# Nanobody replacements against an Aeromonas salmonicida protein

The target is a DUF3987 domain-containing protein from Aeromonas salmonicida.

Target sequence: MRTCLTLSPEAAAKWHTEYNRIELMCGQTGSLREYRDYASKQLEHVARIAGVLEAFVTGNVVISEHTMHAAIQLASYYLDSFIHLMADDTLPEEMEDELELEKWLHKNHCRFNFKSIPKNYIRQHGPNRLRNSQRLTRTLERLQMKGKVQVYKTGKTWHVHISHNNGIVPGI

Starting nanobody, numbered sequentially along the chain: QVQLVESGGGLVQPRGSLRLSCAASGFVFLINEVSWYRQAPGKEREMVSTIHIFLGEINYSDSVKGRFTISRDNAKNTVYLHMNSLKPEDTAVYYCNAETMSSNPWGQGTQVTVSS

Predicted structure:
């Protein structure tokens, strides 16, 4: 007997929120504008992952909000990995900025005892191409949208934290 | 670009309760802090409550401590202001504000009126 999996109201709301987010990112100013064919299948992948996780792990036929959240994070990771691979031939300037910053952060995070790094420190001592406040801000925002860093403010100082504890992006 | 929409305002009797909602859309992952402000007629806009999204730190103005509670629902990208023991002096337009590295967008506001 084939079991039909359904979404709880909370999971359906989260699915629709992610759908709208992906559609925005596929727009003319969005980071997925060149990958619309692959991005349009993203929500199908989310639904399949959520179904497998709920059925296999809990045995339930109603997909919960927590399972949908986990599925969204996994599908986003694989979409990002795919886009990264497809950008090999000619890197846009902004993707080169992201790669250089990410590499620098990983090389230097132990200097800060695996804690956050002040944004001004990165502007002063980070990759030469990113020693401009606006360019660094844009690059950090793109990495944050991809779940690779978390940027937050303490007092008057902005800090950058590398998102690598459990592989799940905080705040999602 | 982050957009904020407030809702839940209305007319309420003294000592009553209301829950305001601030729904965020767009690049919501960029939000560092969400704050509630209010502005009564003829007065300057004043801070009511703040919530730090990543660190979870919560602050209240002295005028609302013990009566108002800020909370969030990450699944709905929404921050709530639970207002209890309402007084006529709480009458104002309530605004939410988000802080990001590049901008501090405001919502359109929602009117709260506490009848005398």
């Amino acid at each position: 007997m084939r079991t039909c999996l359904t979404l709880s109201p909370e999971a359906a709301a989260k699915w629709h929120t992610e759908y709208n987010r992906i559609e925005l990112m596929c727009g003319q100013t969005g980071s997925l504008r060149e990958y619309r064919d692959y991005a349009s299948k993203q929500l199908e992948h989310v639904a399949r992952i959520a179904g497998v996780l709920e059925a296999f792990v809990t045995g339930n036929v109603v997909i919960s909000e927590h399972t949908m959240h986990a599925a969204i994070q996994l599908a986003s990771y694989y979409l990002d990995s795919f886009i990264h691979l497809m950008a090999d031939d000619t890197l846009p300037e902004e993707m080169e900025d992201e790669l250089e910053l990410e590499k620098w952060l990983h090389k230097n995070h132990c200097r800060f005892n695996f804690k956050s790094i002040p944004k001004n420190y990165i502007r002063q001592h980070g990759p030469n191409r990113l020693r401009n406040s606006q360019r660094l801000t844009r690059t950090l925002e793109r990495l944050q949208m991809k779940g690779k860093v978390q940027v937050y403010k303490t007092g008057k100082t902005w800090h950058v934290h590398i998102s690598h504890n459990n592989g799940i992006v905080p705040g999602i | 670009q982050v957009q904020l929409v407030e809702s839940g305002g209305g007319l309420v009797q003294p000592r009553g309760s209301l829950r305001l909602s601030c729904a965020a859309s767009g690049f919501v992952f960029l939000i560092n802090e969400v704050s509630w402000y209010r502005q009564a007629p003829g007065k300057e806009r004043e801070m009511v409550s703040t919530i730090h999204i990543f660190l979870g730190e919560i602050n209240y103005s002295d005028s609302v401590k013990g009566r108002f509670t800020i909370s969030r629902d990450n699944a709905k990208n929404t921050v709530y202001l639970h207002m209890n023991s309402l007084k006529p002096e709480d009458t104002a337009v309530y605004y939410c504000n988000a802080e990001t590295m590049s901008s501090n967008p405001w919502g359109q506001g929602t009117q709260v009126t506490v009848s005398s």

All structures and effects on binding described here are computed, not measured in experiments.

## Round 1: H52F+M101D

The binder's His52, in CDR2, hydrogen-bonds to the backbone of target Lys153. Its Met101, in CDR3, nestles among target Lys119, Thr137, Leu140, Glu141, Val151 and Trp158. What happens when they become phenylalanine and aspartate?

Prediction: Computed binding goes down sharply, and the starting design remains the running best. No reliable pose emerges. Placing a negative charge among greasy side chains and beside Glu141 is probably costly, though either replacement could be responsible.

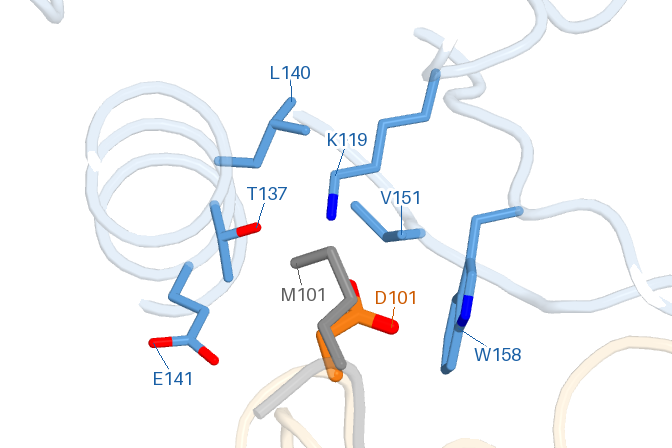
M101D is overlaid on the earlier pose near target Lys119, Leu140, Glu141 and Trp158, with the old side chain gray, the new one orange and target residues blue. Each close-up shows one of several predicted models, with close polar atoms joined by dashes; the text counts only contacts that most of the models share.

## Round 2: N32W

In CDR1, the binder's Asn32 lies against target Tyr152, Lys153 and Trp158 and hydrogen-bonds to the Lys153 backbone. How does tryptophan fare here?

Prediction: N32W is predicted to destabilize the complex severely and is dropped. The binder finds no convincing placement, perhaps because the bulky indole cannot fit where a small amide meets the target's strand.

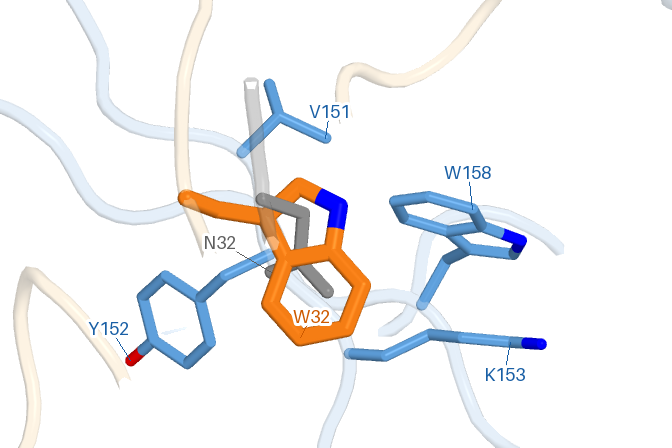
N32W is shown with target Val151, Tyr152, Lys153 and Trp158.

## Round 3: H52N

Asparagine is smaller than histidine but still polar. What does it do in place of the binder's His52, which bonds to the backbone of target Lys153?

Prediction: Predicted affinity is essentially unchanged, so the running best stays. Asn52 only grazes Lys153, suggesting that the histidine's hydrogen bond contributes little.

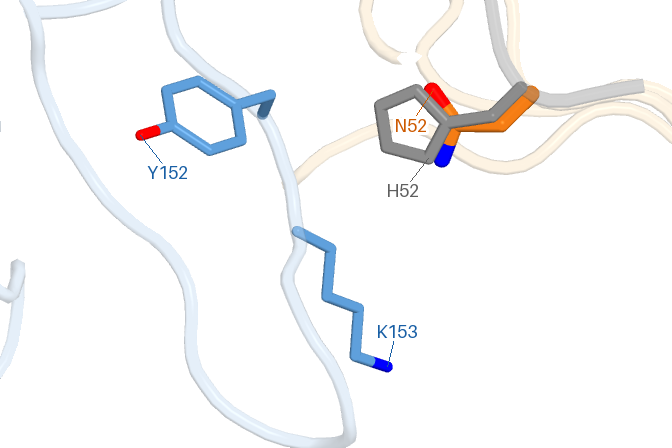
H52N is shown with target Tyr152 and Lys153.

## Round 4: N32Y

Tyrosine offers a ring and a hydroxyl. How does it compare with the binder's Asn32, which touches target Tyr152, Lys153 and Trp158?

Prediction: The variant scores far below the running best and is discarded. As with tryptophan, the pose is uncertain. A large aromatic side chain probably crowds this spot and cannot reproduce the amide's backbone bond.

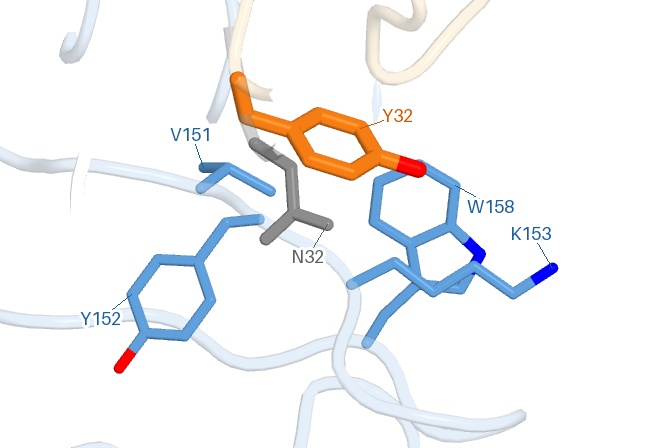
N32Y is shown with target Val151, Tyr152, Lys153 and Trp158.

## Round 5: G26S+H52I

The binder's Gly26, in CDR1, has no lasting contact with the target, while His52 bonds to the target's Lys153 backbone. What follows from serine and isoleucine at these positions?

Prediction: Computed binding holds level, and neither replacement is kept. Ser26 also makes no lasting contact, and Ile52 merely brushes target Tyr152 and Lys153.

The pose shifts. Binder Asn32 trades its Lys153 contacts for a hydrogen bond to target Gln144 and packing on Val151. Binder Phe54 reaches target His161, while binder Met101 leaves target Thr137. These gains and losses may cancel.

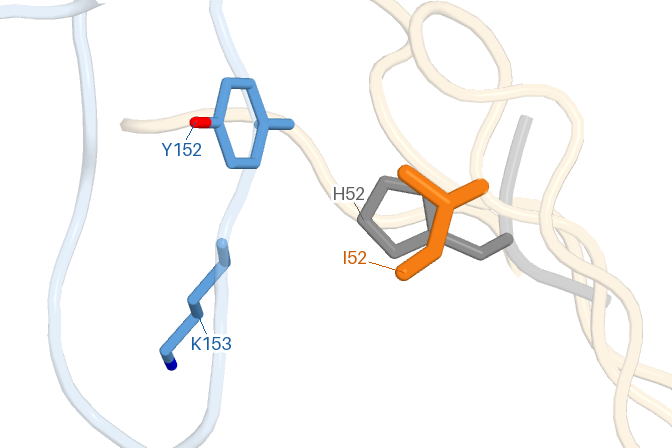
H52I is shown with target Tyr152 and Lys153.

## Round 6: F54I

The binder's Phe54, in CDR2, rests on target Gln150, Tyr152 and Pro170. What is the effect of exchanging its ring for branched isoleucine?

Prediction: The variant scores on a par with the running best and is not adopted. Ile54 retains only the Tyr152 contact, so the ring's wider reach appears dispensable.

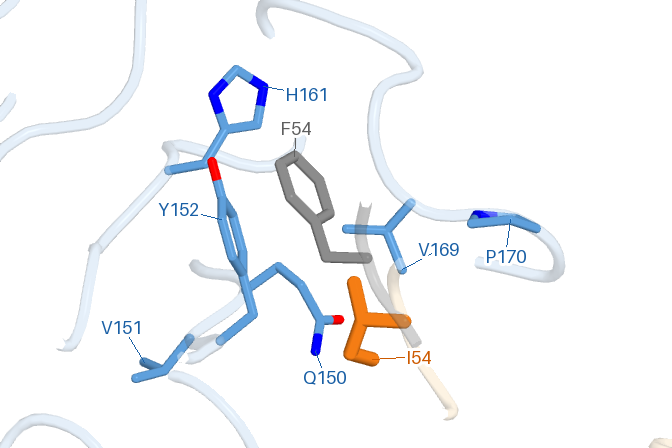
F54I is shown with target Gln150, Tyr152 and Pro170.

## Round 7: F54L+S102D

Binder Phe54 covers target Gln150, Tyr152 and Pro170, and binder Ser102, in CDR3, hydrogen-bonds to target Glu141. How do leucine and aspartate perform there?

Prediction: Predicted affinity decreases, and the pair is rejected. Leu54 touches only Tyr152, which binder Leu55 leaves as the pose shifts. Asp102 forms a salt bridge with target Arg138 but sits close to the like charge of Glu141. Since isoleucine is tolerated at 54, that repulsion is the likelier cause, although it is not tested alone.

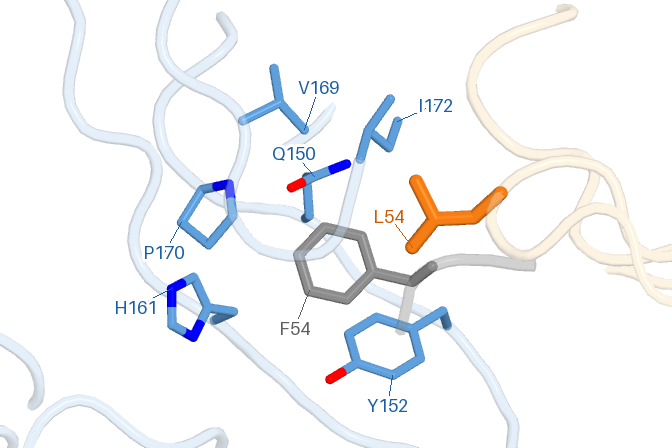
F54L is shown with target Gln150, Tyr152 and Pro170.

## Round 8: M101Y

The binder's flexible Met101 fills a pocket between the target's helical residues Lys119, Thr137, Leu140 and Glu141 and its strand residues Val151 and Trp158. What does tyrosine do in this pocket?

Prediction: M101Y is predicted to diminish binding greatly, leaving the starting design in place. No dependable pose is found. The rigid ring is probably too wide for a space that methionine can bend into.

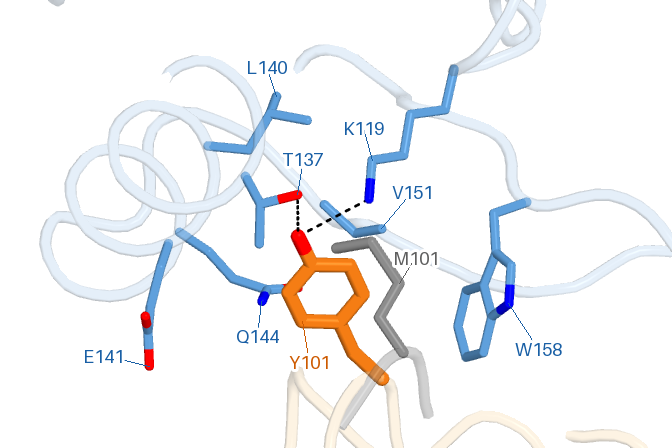
M101Y is shown with target Lys119, Leu140, Glu141, Val151 and Trp158.

## Round 9: F27Y+M101Q

In CDR1, binder Phe27 leans on target Leu24 and Met145, while binder Met101 occupies the pocket by target Lys119 and Trp158. What comes of making both more polar, as tyrosine and glutamine?

Prediction: Predicted affinity increases, and this design becomes the running best. In a shifted pose, Tyr27 keeps Met145 but loses Leu24. Gln101 hydrogen-bonds to Lys119 and packs against target Thr137, Val151 and Trp158. Glutamine plausibly combines methionine's slender shape with a tip suited to the pocket's polar groups, but the credit cannot be divided between the replacements.

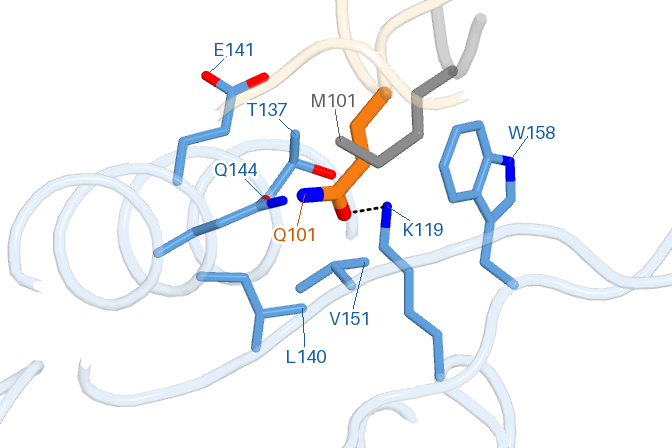
M101Q is shown with target Lys119, Thr137, Val151 and Trp158.

## Round 10: Y27W+E99I

Binder Tyr27 sits against target Met145. Binder Glu99, in CDR3, forms a salt bridge with target Lys153 and touches Trp158. How does the complex respond to tryptophan at 27 and isoleucine at 99?

Prediction: Computed binding goes down steeply, and neither is carried forward. The pose cannot be assigned with confidence. Isoleucine cannot pair with the lysine's charge, and tryptophan may be too large, so either could be at fault.

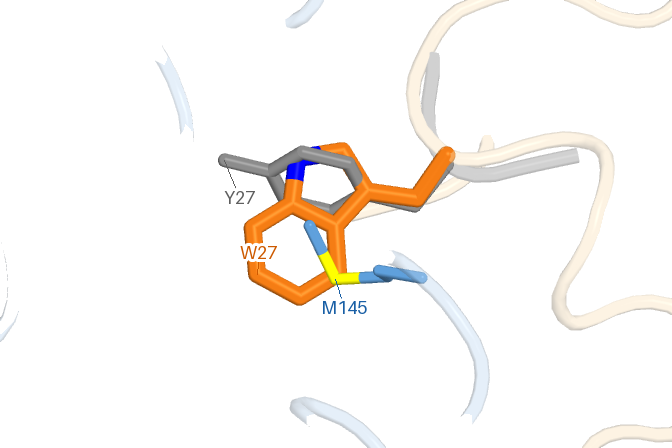
Y27W is overlaid on the earlier pose beside target Met145.

## Round 11: F29S

In the running best, the binder's CDR1 residue Phe29 contacts target Met145 and Val169, and its backbone hydrogen-bonds to target Gln144. What happens when it shrinks to serine?

Prediction: F29S is predicted to stabilize the complex and joins the running best. Ser29 gives up the ring's packing and hydrogen-bonds to the Gln144 backbone. Binder Gln101 also gains a bond to Gln144, and the backbone of binder Ser102 gains one to target Glu141. A small polar residue may let the loops settle more closely against the helix.

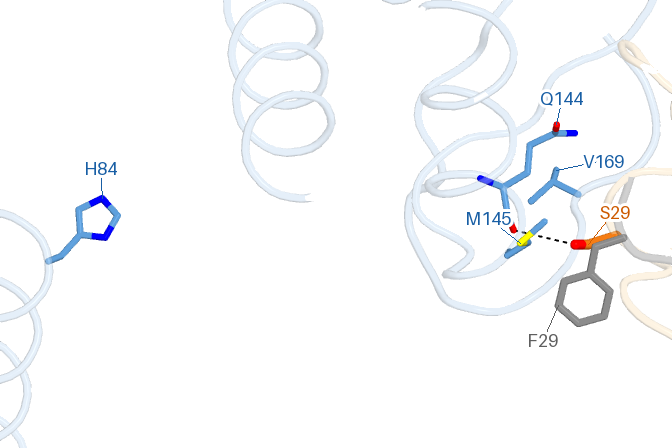
F29S is shown with target Gln144, Met145 and Val169.

## Round 12: Y27S+L30S

Binder Tyr27 touches target Met145, and nearby Leu30, also in CDR1, lies across target Glu141, Gln144 and Met145. What does serine do at both positions?

Prediction: The pair scores far below the running best and is set aside. Ser27 hardly reaches Met145, and Ser30 only skims Gln144. The hydrogen bonds gained with F29S disappear too. Hydrophobic cover on this helix probably supports the surrounding polar contacts, though the share of each position is unknown.

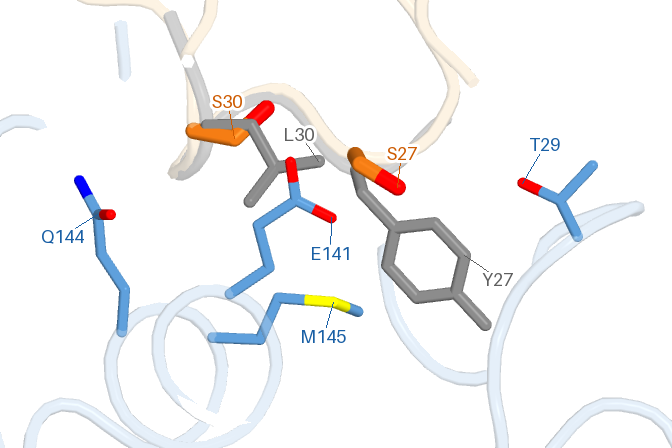
Y27S+L30S is shown with target Glu141, Gln144 and Met145, with the old binder overlaid on the new pose.

## Round 13: H52Q

The binder's His52 now packs against target Tyr152 as well as bonding to the Lys153 backbone. How does glutamine compare?

Prediction: H52Q is predicted to boost binding, giving a new running best. Gln52 itself makes only faint contact with Lys153. Elsewhere, binder Ser29 meets target Pro170, and the binder's framework residue Asn77 packs on target Ile172 and hydrogen-bonds to its backbone. The benefit may be indirect, as the local contacts do not explain why glutamine differs from asparagine, tried in an earlier design.

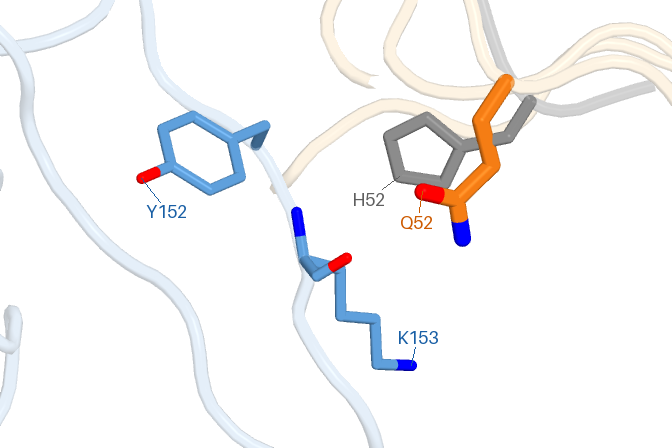
H52Q is shown with target Tyr152 and Lys153.

## Round 14: F54Y

Binder Phe54 now lies against target Gln150, Tyr152 and His161. What does adding a hydroxyl to its ring do?

Prediction: Predicted affinity stays about the same, and Phe54 is retained. Tyr54 packs on Gln150 and Tyr152 and hydrogen-bonds to Gln150, but loses His161. The new bond may do little more than replace one to water.

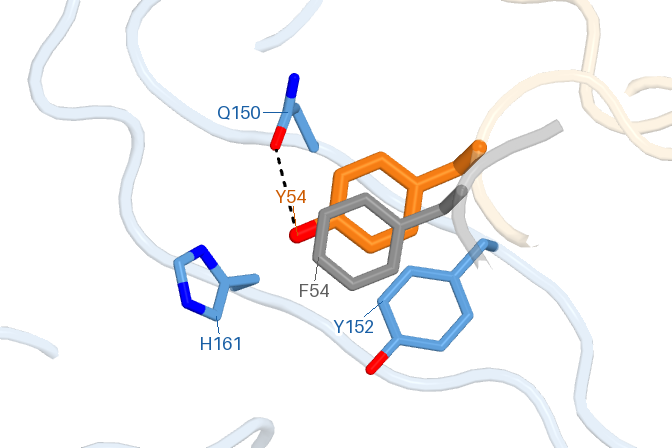
F54Y is shown with target Gln150, Tyr152 and His161.

## Round 15: F54Q

Glutamine replaces the binder's Phe54 ring, which touches target Gln150, Tyr152 and His161, with a flexible polar chain. What is the result?

Prediction: Computed binding shows no clear change, so the running best stands. Gln54 keeps only Tyr152, while binder Glu99 adds packing against target Lys153. Position 54 seems to accept varied chemistry, and every residue tried there still reaches Tyr152.

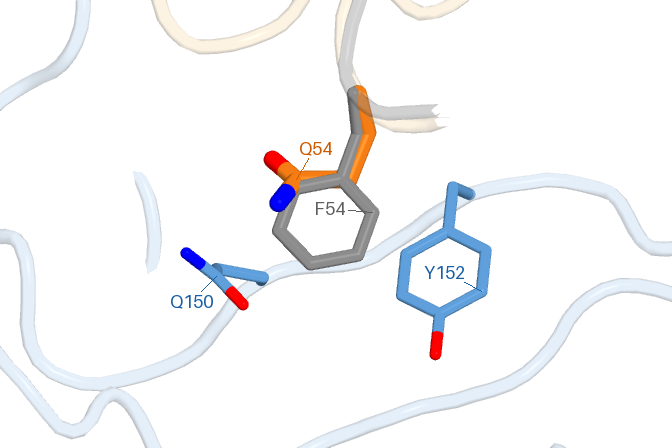
F54Q is shown with target Gln150 and Tyr152, with the old binder overlaid on the new pose.

## Round 16: N32G

Binder Asn32 still contacts target Tyr152, Lys153 and Trp158 and bonds to the Lys153 backbone. What happens with glycine, which has no side chain?

Prediction: Predicted affinity decreases dramatically, and Asn32 stays. Gly32 scarcely meets Lys153 and Trp158. Binder Ser29 loses target Pro170 and its bond to the Gln144 backbone, and binder Asn74 loses target Ile172.

Other contacts appear without compensating. Binder Glu33 forms a salt bridge with Lys153, binder Glu99 packs on that lysine, and binder Gln52 bonds to the target's Gly155 backbone. Together with the aromatic variants, this suggests that position 32 needs a compact side chain that fills the space.

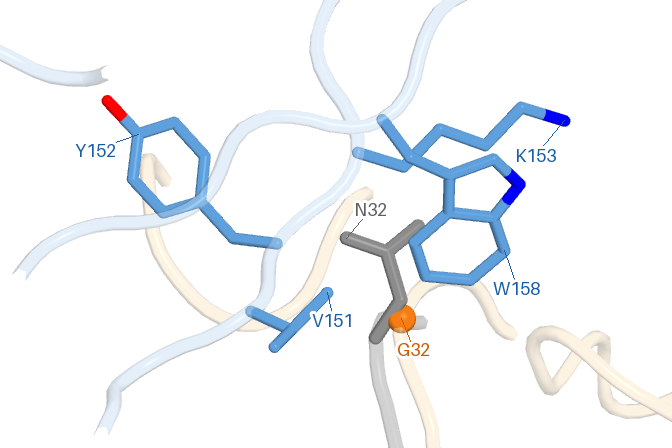
N32G is shown with target Val151, Tyr152, Lys153 and Trp158.

## Round 17: Q101D

Binder Gln101 hydrogen-bonds to target Lys119 and Gln144 and packs against Thr137, Leu140, Val151 and Trp158. How does the shorter, charged aspartate fare?

Prediction: Q101D is predicted to destabilize the complex badly and is not kept. No trustworthy pose results. Aspartate may be too short to pair well with Lys119, leaving its charge buried near target Glu141. This suggests that M101D alone could account for the loss in round 1.

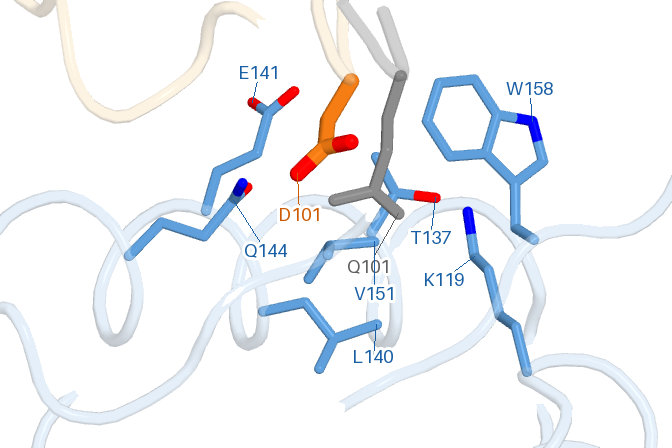
Q101D is overlaid on the earlier pose near target Lys119, Glu141, Gln144 and Trp158.

## Round 18: S29I+E99L

Binder Ser29 hydrogen-bonds with target Gln144 and touches Pro170, while binder Glu99 pairs with target Lys153 and rests on Trp158. What do isoleucine and leucine do in their places?

Prediction: Computed binding goes down heavily, and the running best is unchanged. The binder has no well-defined pose. Isoleucine lacks serine's hydroxyl, and leucine removes the salt bridge. Both variants lacking Glu99 fare poorly, which hints that its charge matters, but each carries a second replacement.

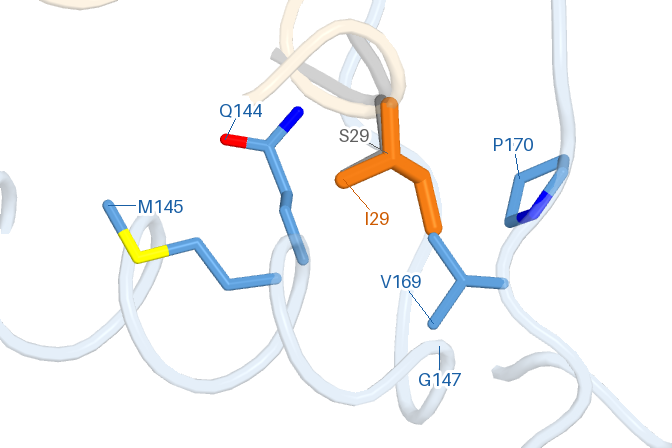
S29I is overlaid on the earlier pose near target Gln144, Met145 and Pro170.

## The final design

The best design overall carries F27Y+F29S+H52Q+M101Q, from rounds 9, 11 and 13. It scores far above the starting nanobody, and its interface is predicted with confidence.

Final sequence: QVQLVESGGGLVQPRGSLRLSCAASGYVSLINEVSWYRQAPGKEREMVSTIQIFLGEINYSDSVKGRFTISRDNAKNTVYLHMNSLKPEDTAVYYCNAETQSSNPWGQGTQVTVSS

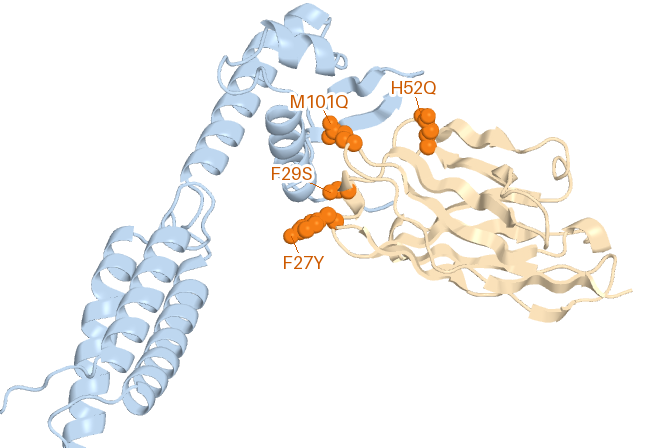
The whole final complex is shown with the target pale blue, the binder pale orange and the side chains that differ from the start as orange spheres.

## What this target wants from a binder

The predictions favor a slender, uncharged side chain at binder position 101, in the pocket between the target's helices and strands. Glutamine there bonds to target Lys119 and Gln144 while packing against Trp158. At binder position 32 they favor asparagine, which fits against the target's Lys153 backbone.

Along the target's Glu141, Gln144 and Met145, the preferred binder combines a small polar Ser29 with hydrophobic cover from Tyr27 and Leu30. Binder Ser102, bonded to target Glu141, and binder Glu99, paired with target Lys153, also appear worth keeping. The evidence for 27, 30, 99 and 102 comes only from paired replacements.

The binder's CDR2 is more forgiving. Position 54 accepts aromatic, aliphatic or neutral polar residues against target Tyr152. Glutamine is favored at 52, possibly through added contacts with the target's Pro170 and Ile172 elsewhere on the binder.

The predictions argue against large rings or glycine at 32 and against tyrosine or aspartate at 101. More tentatively, they discourage a negative charge at 102, hydrophobic residues at 99 and trimming both 27 and 30 to serine.